# Side-chain changes in a minibinder against a DUF1465 family protein

The starting design is a 91-residue, three-helix minibinder modelled on a largely helical surface of its target, a DUF1465 family protein from an Alphaproteobacteria bacterium. All structures and binding effects here are computed, not measured.

Target sequence: MATQGEAPTAFFSKTYDEATGLLVEARDYLAAEERGDRARLEVVDRLRLTCETTRLTSRLTHIMAWLLARRAVCAGELTAVEAACPPYLLERNETLADGDPTAYQNLPKNLSRLMDRSHRLYIRVARLDDLARRTVHQGPPWG

Starting binder: MDFSELIRMISKLNKIMDSFTKNIERNIAENAEMVEEYKDDPEKGEKLAKIFEELQEAVKPQKKHRKTKAFRRIKEMYEEIDDRRDDDDEE

Here is the predicted structure of the unmutated complex.
């Protein structure tokens, strides 16, 4: 009787796979490359590196929490109404949403690529969150 | 994907998220010391102070650990369901 746990919604499946892949890549960067990159930077750029890696990991943390909450809704462990309320809403923060590449133009390309990808993913998830919220608001006469 | 595989994946993701949180906390402490060291530098002090403010803003979403608690609750929920299947779930 193990069939109930599959991911039933196809449109979240691609986003879920992309998010988990990006999460692993970010972990690998921090574990294997960040220290060397930081050591080669002057102090101002070193602090900028820290600021951007913080933005990266904050984005990914909130994206994954949101996606897993949606998966719990599909599995029947959380209601759609609950998921449309704190603490399950996507964190809406200008720091997370800001994708200005001038903030990391002097930083290593591997990090810059992660920053661009996480920004695009955050924007995509924000759109999905908007849709999910509207569905709860406009939902059937009775659920 | 079977349910046991989903549980293992959620556990792996939770460990990665926990490591991100610890990394952020360490980075704040280390960089606060550096910014203080340069506070009177006529060229770098102001730049560092401004970037440190940006860092503190970037940390605020992570300091809202309610998301982390929600993620942990989701993991616990799935683990609890798995345990109800009985059979050994040994260490």
């Amino acid at each position: 009787m193990a069939t109930q746990g599959e991911a039933p919604t196809a449109f979240f499946s691609k986003t879920y796979d992309e998010a988990t892949g990006l999460l692993v890549e970010a972990r690998d960067y921090l574990a294997a490359e960040e220290r060397g990159d930081r050591a080669r930077l002057e102090v101002v750029d070193r602090l900028r590196l820290t600021c951007e890696t913080t933005r990266l990991t904050s984005r990914l943390t909130h994206i994954m929490a949101w996606l897993l909450a949606r998966r719990a809704v599909c599995a029947g462990e959380l209601t759609a109404v609950e998921a449309a309320c704190p603490p399950y809403l996507l964190e809406r923060n200008e720091t997370l949403a800001d994708g200005d590449p001038t903030a990391y133009q002097n930083l290593p390309k591997n990090l810059s690529r992660l920053m661009d990808r996480s920004h695009r993913l955050y924007i995509r998830v924000a759109r999905l969150d908007d849709l999910a919220r509207r569905t709860v608001h406009q939902g059937p006469p009775w659920g | 994907m079977d349910f046991s595989e989903l549980i293992r994946m959620i556990s792996k993701l939770n460990k990665i998220m926990d490591s991100f949180t610890k990394n952020i906390e360490r980075n704040i402490a280390e960089n606060a010391e550096m910014v203080e060291e340069y506070k009177d530098d006529p060229e770098k002090g102001e730049k560092l102070a401004k970037i440190f403010e940006e860092l503190q803003e970037a940390v605020k979403p992570q300091k809202k650990h309610r998301k982390t608690k929600a993620f942990r609750r989701i993991k616990e929920m799935y683990e609890e369901i798995d345990d109800r299947r009985d059979d050994d779930d040994e260490e």

Binder helix 1 runs past target Leu23, Leu30 and Val43. Helix 2 follows the target helix from Val44 to His62 and reaches the loop around Asn93, while helix 3 lies against target Ala65, Leu68 and Tyr88. Each mutant is made from, and compared with, the parent, meaning the best design so far. Mutations are always in the binder.

## 1. Leu55Phe, Pro61Leu

With Leu55Phe and Pro61Leu, both in helix 2, predicted affinity increases. Phe55 keeps leucine's contacts with target Cys51 and Thr54 but leaves Thr50. Leu61 retains proline's packing on target Asn93 and Leu96 and also reaches Glu91 and Thr95. Fuller coverage of this region may help, although neither mutation is tested alone. This mutant becomes the parent.

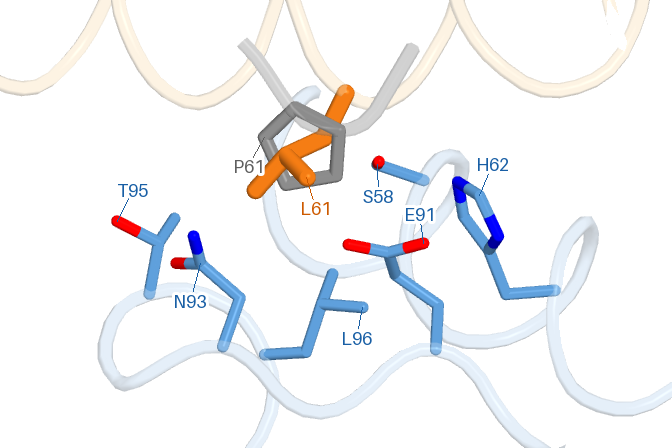
Pro61Leu near target Glu91, Asn93, Thr95 and Leu96, with the old side chain gray, the new one orange and target residues blue. The close-ups each come from a single predicted structure, whose polar contacts are dashed; only those that persist from model to model count as bonds in the text.

## 2. Tyr38Met, Glu54Asp, Ile74Asn

Combining Tyr38Met, Glu54Asp and Ile74Asn sharply decreases predicted affinity. Glu54 forms salt bridges with target Arg48 and Arg55, which aspartate, equally charged but shorter, fails to make. In helix 3, Asn74 trades hydrophobic contact with target Leu68 for a hydrogen bond to Glu77. Met38, like tyrosine, rests on target Val43, so the other two mutations are likelier causes.

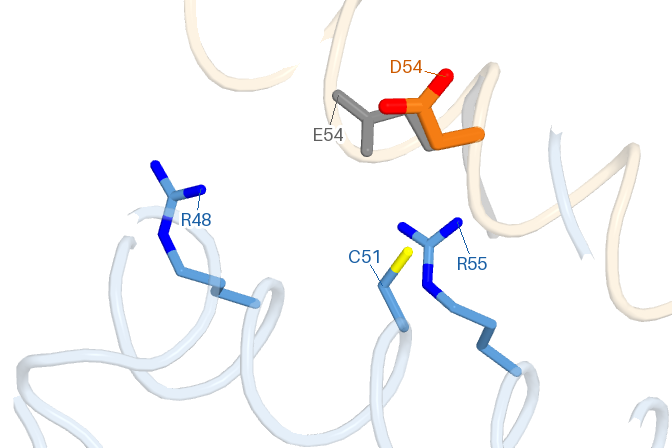
Glu54Asp beside target Arg48, Cys51 and Arg55.

## 3. Asn27Asp, Lys63Ala

Asn27Asp with Lys63Ala leaves predicted affinity essentially unchanged. In helix 1, Asp27 turns a hydrogen bond with target Arg38 into a salt bridge, evidently for little net return. Position 63 has no stable target contact before or after. The parent stays.

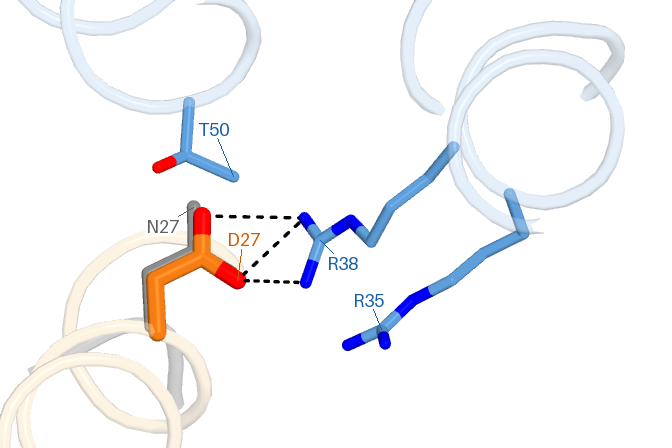
Asn27Asp with target Arg35, Arg38 and Thr50.

## 4. Asn27Asp, Ala58Ile, Ala70Val

The set Asn27Asp, Ala58Ile and Ala70Val is computed to be favorable. Ala58 touches only target Thr54, whereas isoleucine also reaches Arg55 and Thr95. In helix 3, Val70 adds target Ala65 and Pro87 to alanine's contact with Tyr88. Since Asp27 appears neutral in mutant 3, the gain probably comes from branched side chains filling space that alanine leaves open. All three mutations are carried forward.

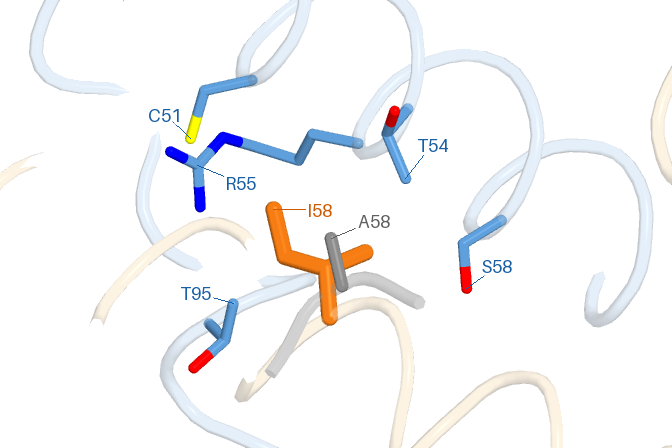
Ala58Ile among target Thr54, Arg55 and Thr95.

## 5. Met17Ile, Phe20Met

Met17Ile and Phe20Met, in helix 1, together increase predicted affinity. Ile17 keeps methionine's contact with target Thr61 and adds Leu23. Met20 meets the same target residues as phenylalanine: Leu23, Ala26, Arg27, Leu30 and Thr57. Its flexible chain may fit this patch more comfortably, but the contacts do not establish that. The pair enters the parent.

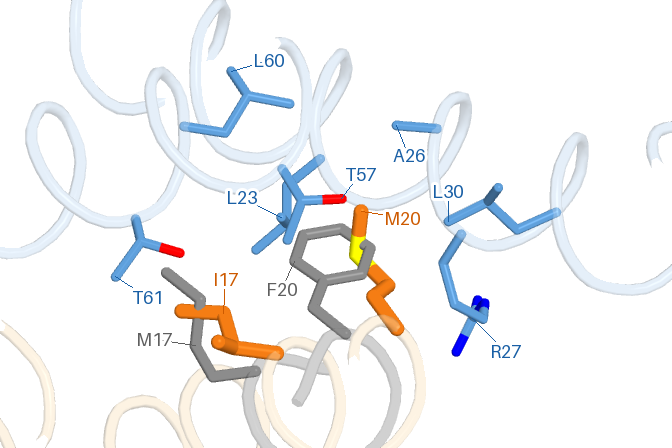
Met17Ile and Phe20Met facing target Leu23, Ala26, Leu30, Thr57 and Thr61.

## 6. Phe71Asp, Tyr78Glu

For Phe71Asp with Tyr78Glu, predicted affinity decreases. In helix 3, Phe71 covers target Met64, Ala65 and Leu68, and Tyr78 lies against target Glu77. Neither acid holds a lasting contact, plausibly because one faces a nonpolar patch and the other a like charge.

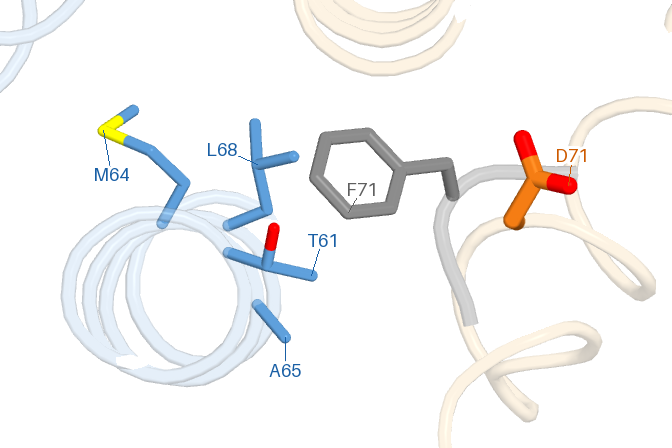
Phe71Asp opposite target Met64, Ala65 and Leu68.

## 7. Arg26Tyr, Glu54Phe, Arg73Tyr

Arg26Tyr, Glu54Phe and Arg73Tyr are computed to be strongly unfavorable in combination. Tyr26 removes a positive charge near target Arg38 but finds no partner. Tyr73 exchanges packing on target Pro87 for a hydrogen bond to Glu77. Phe54 lies against target Cys51, Arg55 and Thr95 but cannot form salt bridges. As in mutant 2, losing the pairing with target Arg48 and Arg55 may be the main cost.

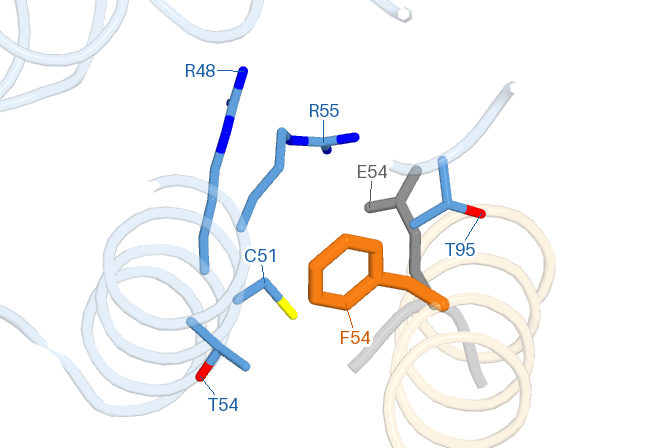
Glu54Phe near target Arg48, Cys51, Arg55 and Thr95.

## 8. Ile17Met, Lys44Arg, Arg66Lys

Ile17Met, Lys44Arg and Arg66Lys jointly decrease predicted affinity. Met17 adds contact with target Met64, Arg44 gains target Val43 and a salt bridge to Glu42, and Lys66 gives up only a glancing contact with target Thr61. These mostly added contacts do not explain the decline.

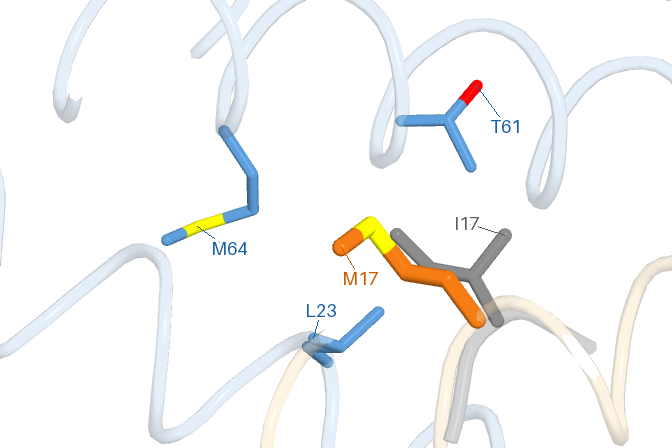
Ile17Met with target Leu23, Thr61 and Met64.

## 9. Leu6Phe, Ile17Ala, Phe71His

The mutant carrying Leu6Phe, Ile17Ala and Phe71His shows a large decrease in predicted affinity. Phe6 adds target Leu68 to leucine's contact with Arg71. However, the small Ala17 loses target Leu23 and only grazes Thr61, and the more polar His71 disengages from the target's Met64 patch. Losing hydrophobic cover on both helices 1 and 3 probably outweighs the addition.

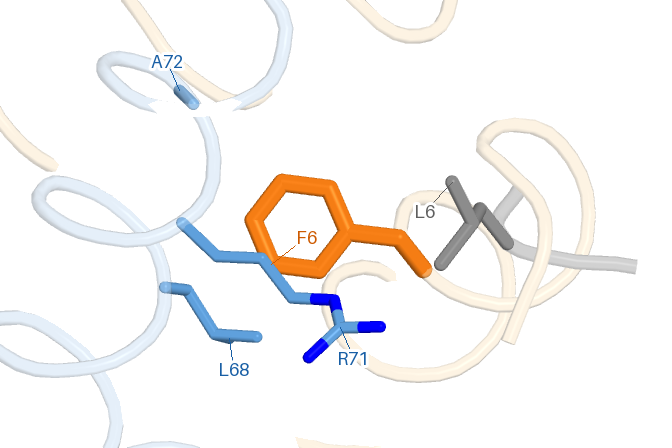
Leu6Phe beside target Leu68, Arg71 and Ala72.

## 10. Leu48Ala, Phe55Glu, Met77Phe

Together, Leu48Ala, Phe55Glu and Met77Phe are computed to be unfavorable. Leu48 covers target Val43, Val44 and Leu47, whereas alanine merely brushes Leu47. Glu55 hydrogen-bonds to the backbone of target Cys51 but loses Thr50 and Thr54. Phe77 gives up most of methionine's contact with target Glu77 and Leu78. Each mutation thins the packing, so any could contribute.

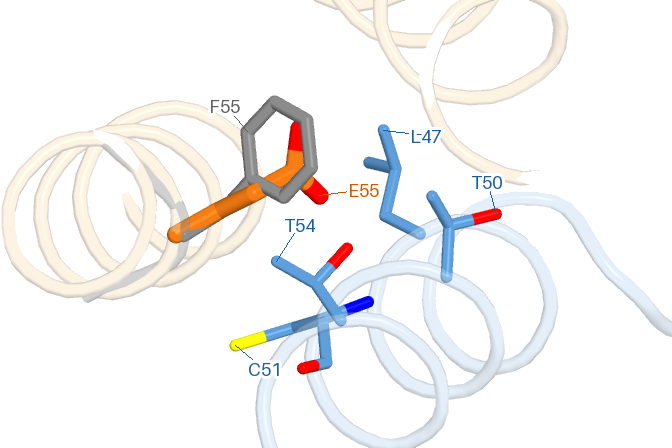
Phe55Glu facing target Thr50, Cys51 and Thr54.

## 11. Ile51Leu, Gln62Met, Phe71His

With Ile51Leu, Gln62Met and Phe71His, predicted affinity decreases. Leu51 keeps target Leu47 and Arg48 but loses Cys51. Met62 cannot reproduce glutamine's side-chain hydrogen bonds to target Ser58 and Thr61, although a backbone bond to Ser58 is present. His71 again forfeits phenylalanine's packing, a plausible cost shared with mutant 9.

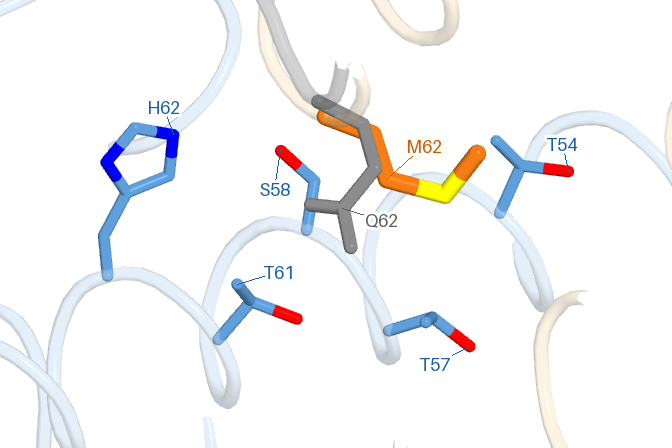
Gln62Met near target Thr57, Ser58 and Thr61.

## 12. Asn31Val, Glu57Lys, His65Lys

Asn31Val, Glu57Lys and His65Lys make little difference to predicted affinity. Val31 preserves contact with target Leu47 and Thr50, while Lys57 loosens from target Thr95. Lys65 leaves target Thr61 and hydrogen-bonds to the Pro87 backbone, and binder Lys64 loses its salt bridge to target Glu91. Gains and losses may cancel, and the parent is retained.

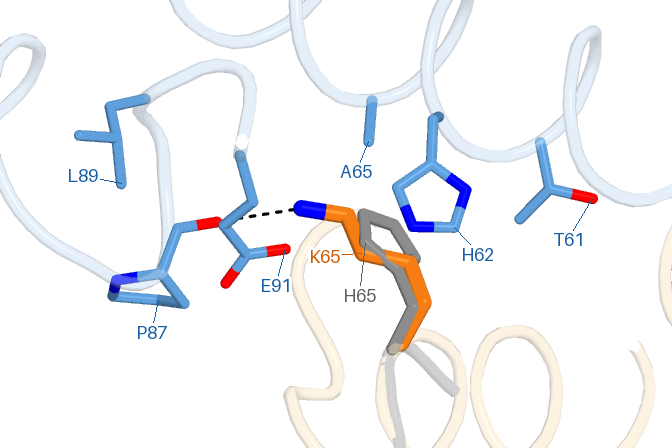
His65Lys with target Thr61, His62, Pro87 and Glu91.

## 13. Ile10Lys, Phe55Lys

Introducing Ile10Lys and Phe55Lys is computed to be unfavorable. In helix 1, Lys10 still touches target Leu68, and in helix 2, Lys55 keeps target Cys51 and Thr54 but loses Thr50. Neither lysine finds an acidic partner, so the cost may lie in placing charge against uncharged surface, as with Glu55.

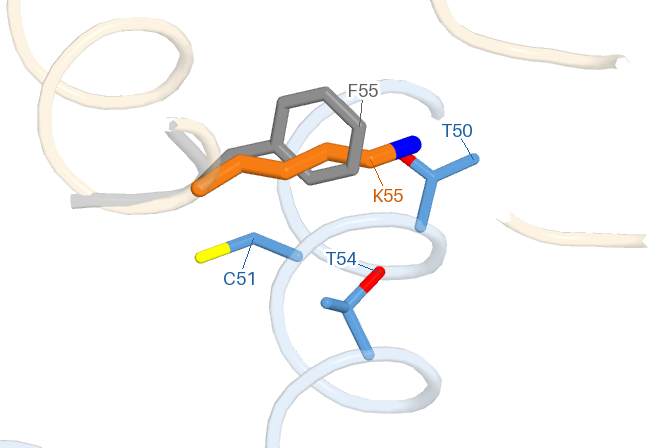
Phe55Lys against target Thr50, Cys51 and Thr54.

## 14. Ile51Lys, Glu57Pro, Leu61Lys

Three helix 2 mutations, Ile51Lys, Glu57Pro and Leu61Lys, decrease predicted affinity. Lys51 abandons target Leu47, Arg48 and Cys51 for Val44, and Lys61 loses target Asn93 and Leu96. Pro57 no longer meets target Thr95 and may also strain the helix. Lysine seems a poor substitute for these hydrophobic side chains.

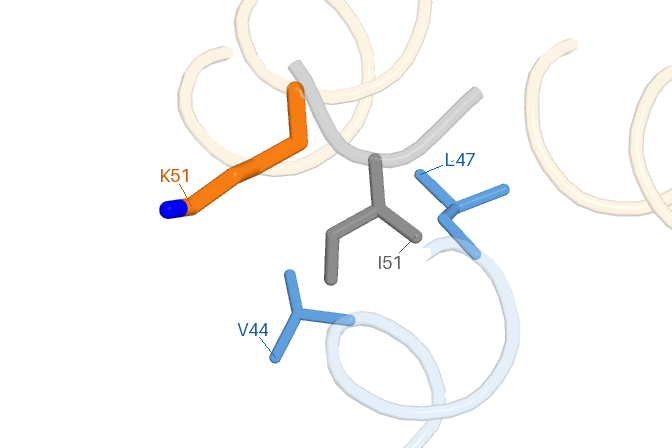
Ile51Lys near target Val44 and Leu47, with the old binder superimposed on the new pose.

## 15. Ile58Val, Val70Ala

When Ile58Val is paired with Val70Ala, predicted affinity decreases. Val58 touches the same target residues as isoleucine, though with less bulk, while Ala70 loses target Ala65 and Pro87. This supports the reading of mutant 4 that filling these sites helps, without separating their contributions.

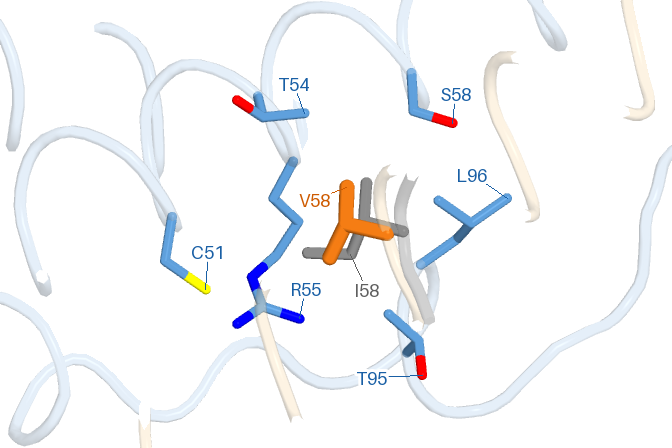
Ile58Val among target Thr54, Arg55 and Thr95.

## 16. His65Lys, Asp87Ser

Predicted affinity holds roughly steady with His65Lys and Asp87Ser. As in mutant 12, Lys65 trades target Thr61 for a hydrogen bond to the Pro87 backbone, and binder Lys64 parts from target Glu91. Binder position 87 stays clear of the target. Neither mutation is kept.

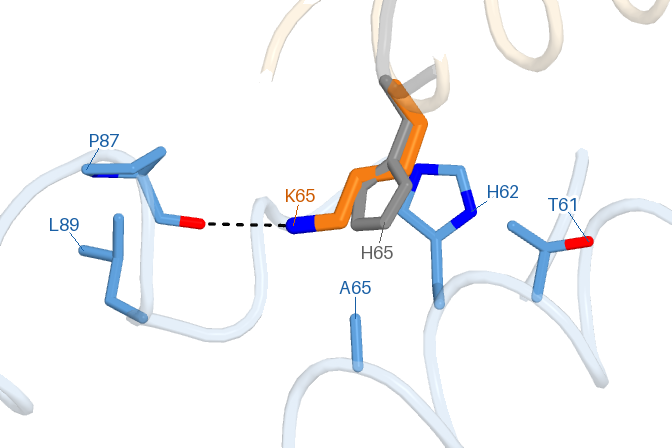
His65Lys beside target Thr61, His62 and Pro87.

## Best design

Mutant 5 is the best overall, with a confidently modelled interface and a predicted affinity far above the starting design's. It carries Met17Ile, Phe20Met, Asn27Asp, Leu55Phe, Ala58Ile, Pro61Leu and Ala70Val.

Final binder: MDFSELIRMISKLNKIIDSMTKNIERDIAENAEMVEEYKDDPEKGEKLAKIFEEFQEIVKLQKKHRKTKVFRRIKEMYEEIDDRRDDDDEE

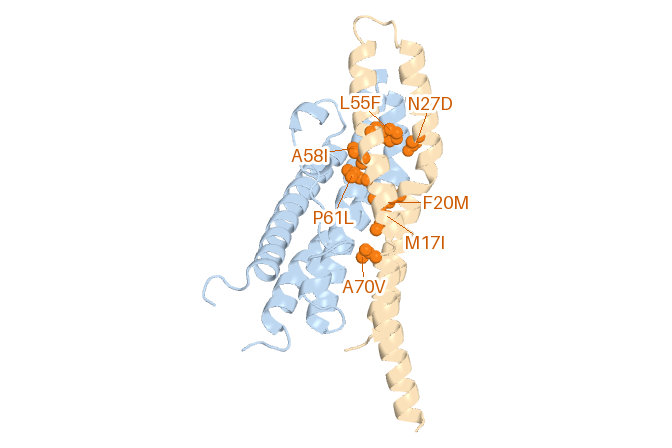
The final complex, with the target pale blue, the binder pale orange and side chains that differ from the start as orange spheres.

## What the target wants

The predictions favor well-fitted hydrophobic side chains on all three binder helices, though every position is judged from combined mutations. On helix 1, Ile17 and Met20 cover the target's Leu23 patch. On helix 2, Leu48, Ile51 and Phe55 follow the target from Val43 to Thr54, and Ile58 and Leu61 extend toward its Thr95 and Leu96. On helix 3, Val70, Phe71 and Ile74 cover the surface around target Ala65 and Leu68.

Among polar residues, the predictions most clearly favor binder Glu54, which has the charge and length to reach target Arg48 and Arg55. Gln62 may also help through hydrogen bonds to target Ser58 and Thr61. Binder positions 27, 31, 63, 65 and 87 appear tolerant of the substitutions tried.

The computed outcomes argue against shortening or neutralizing Glu54, shrinking the hydrophobic residues at binder positions 17, 48, 58 and 70, and placing charged or polar side chains at 51, 55, 61, 71 or 74. A new hydrogen bond or salt bridge does not by itself ensure higher predicted affinity.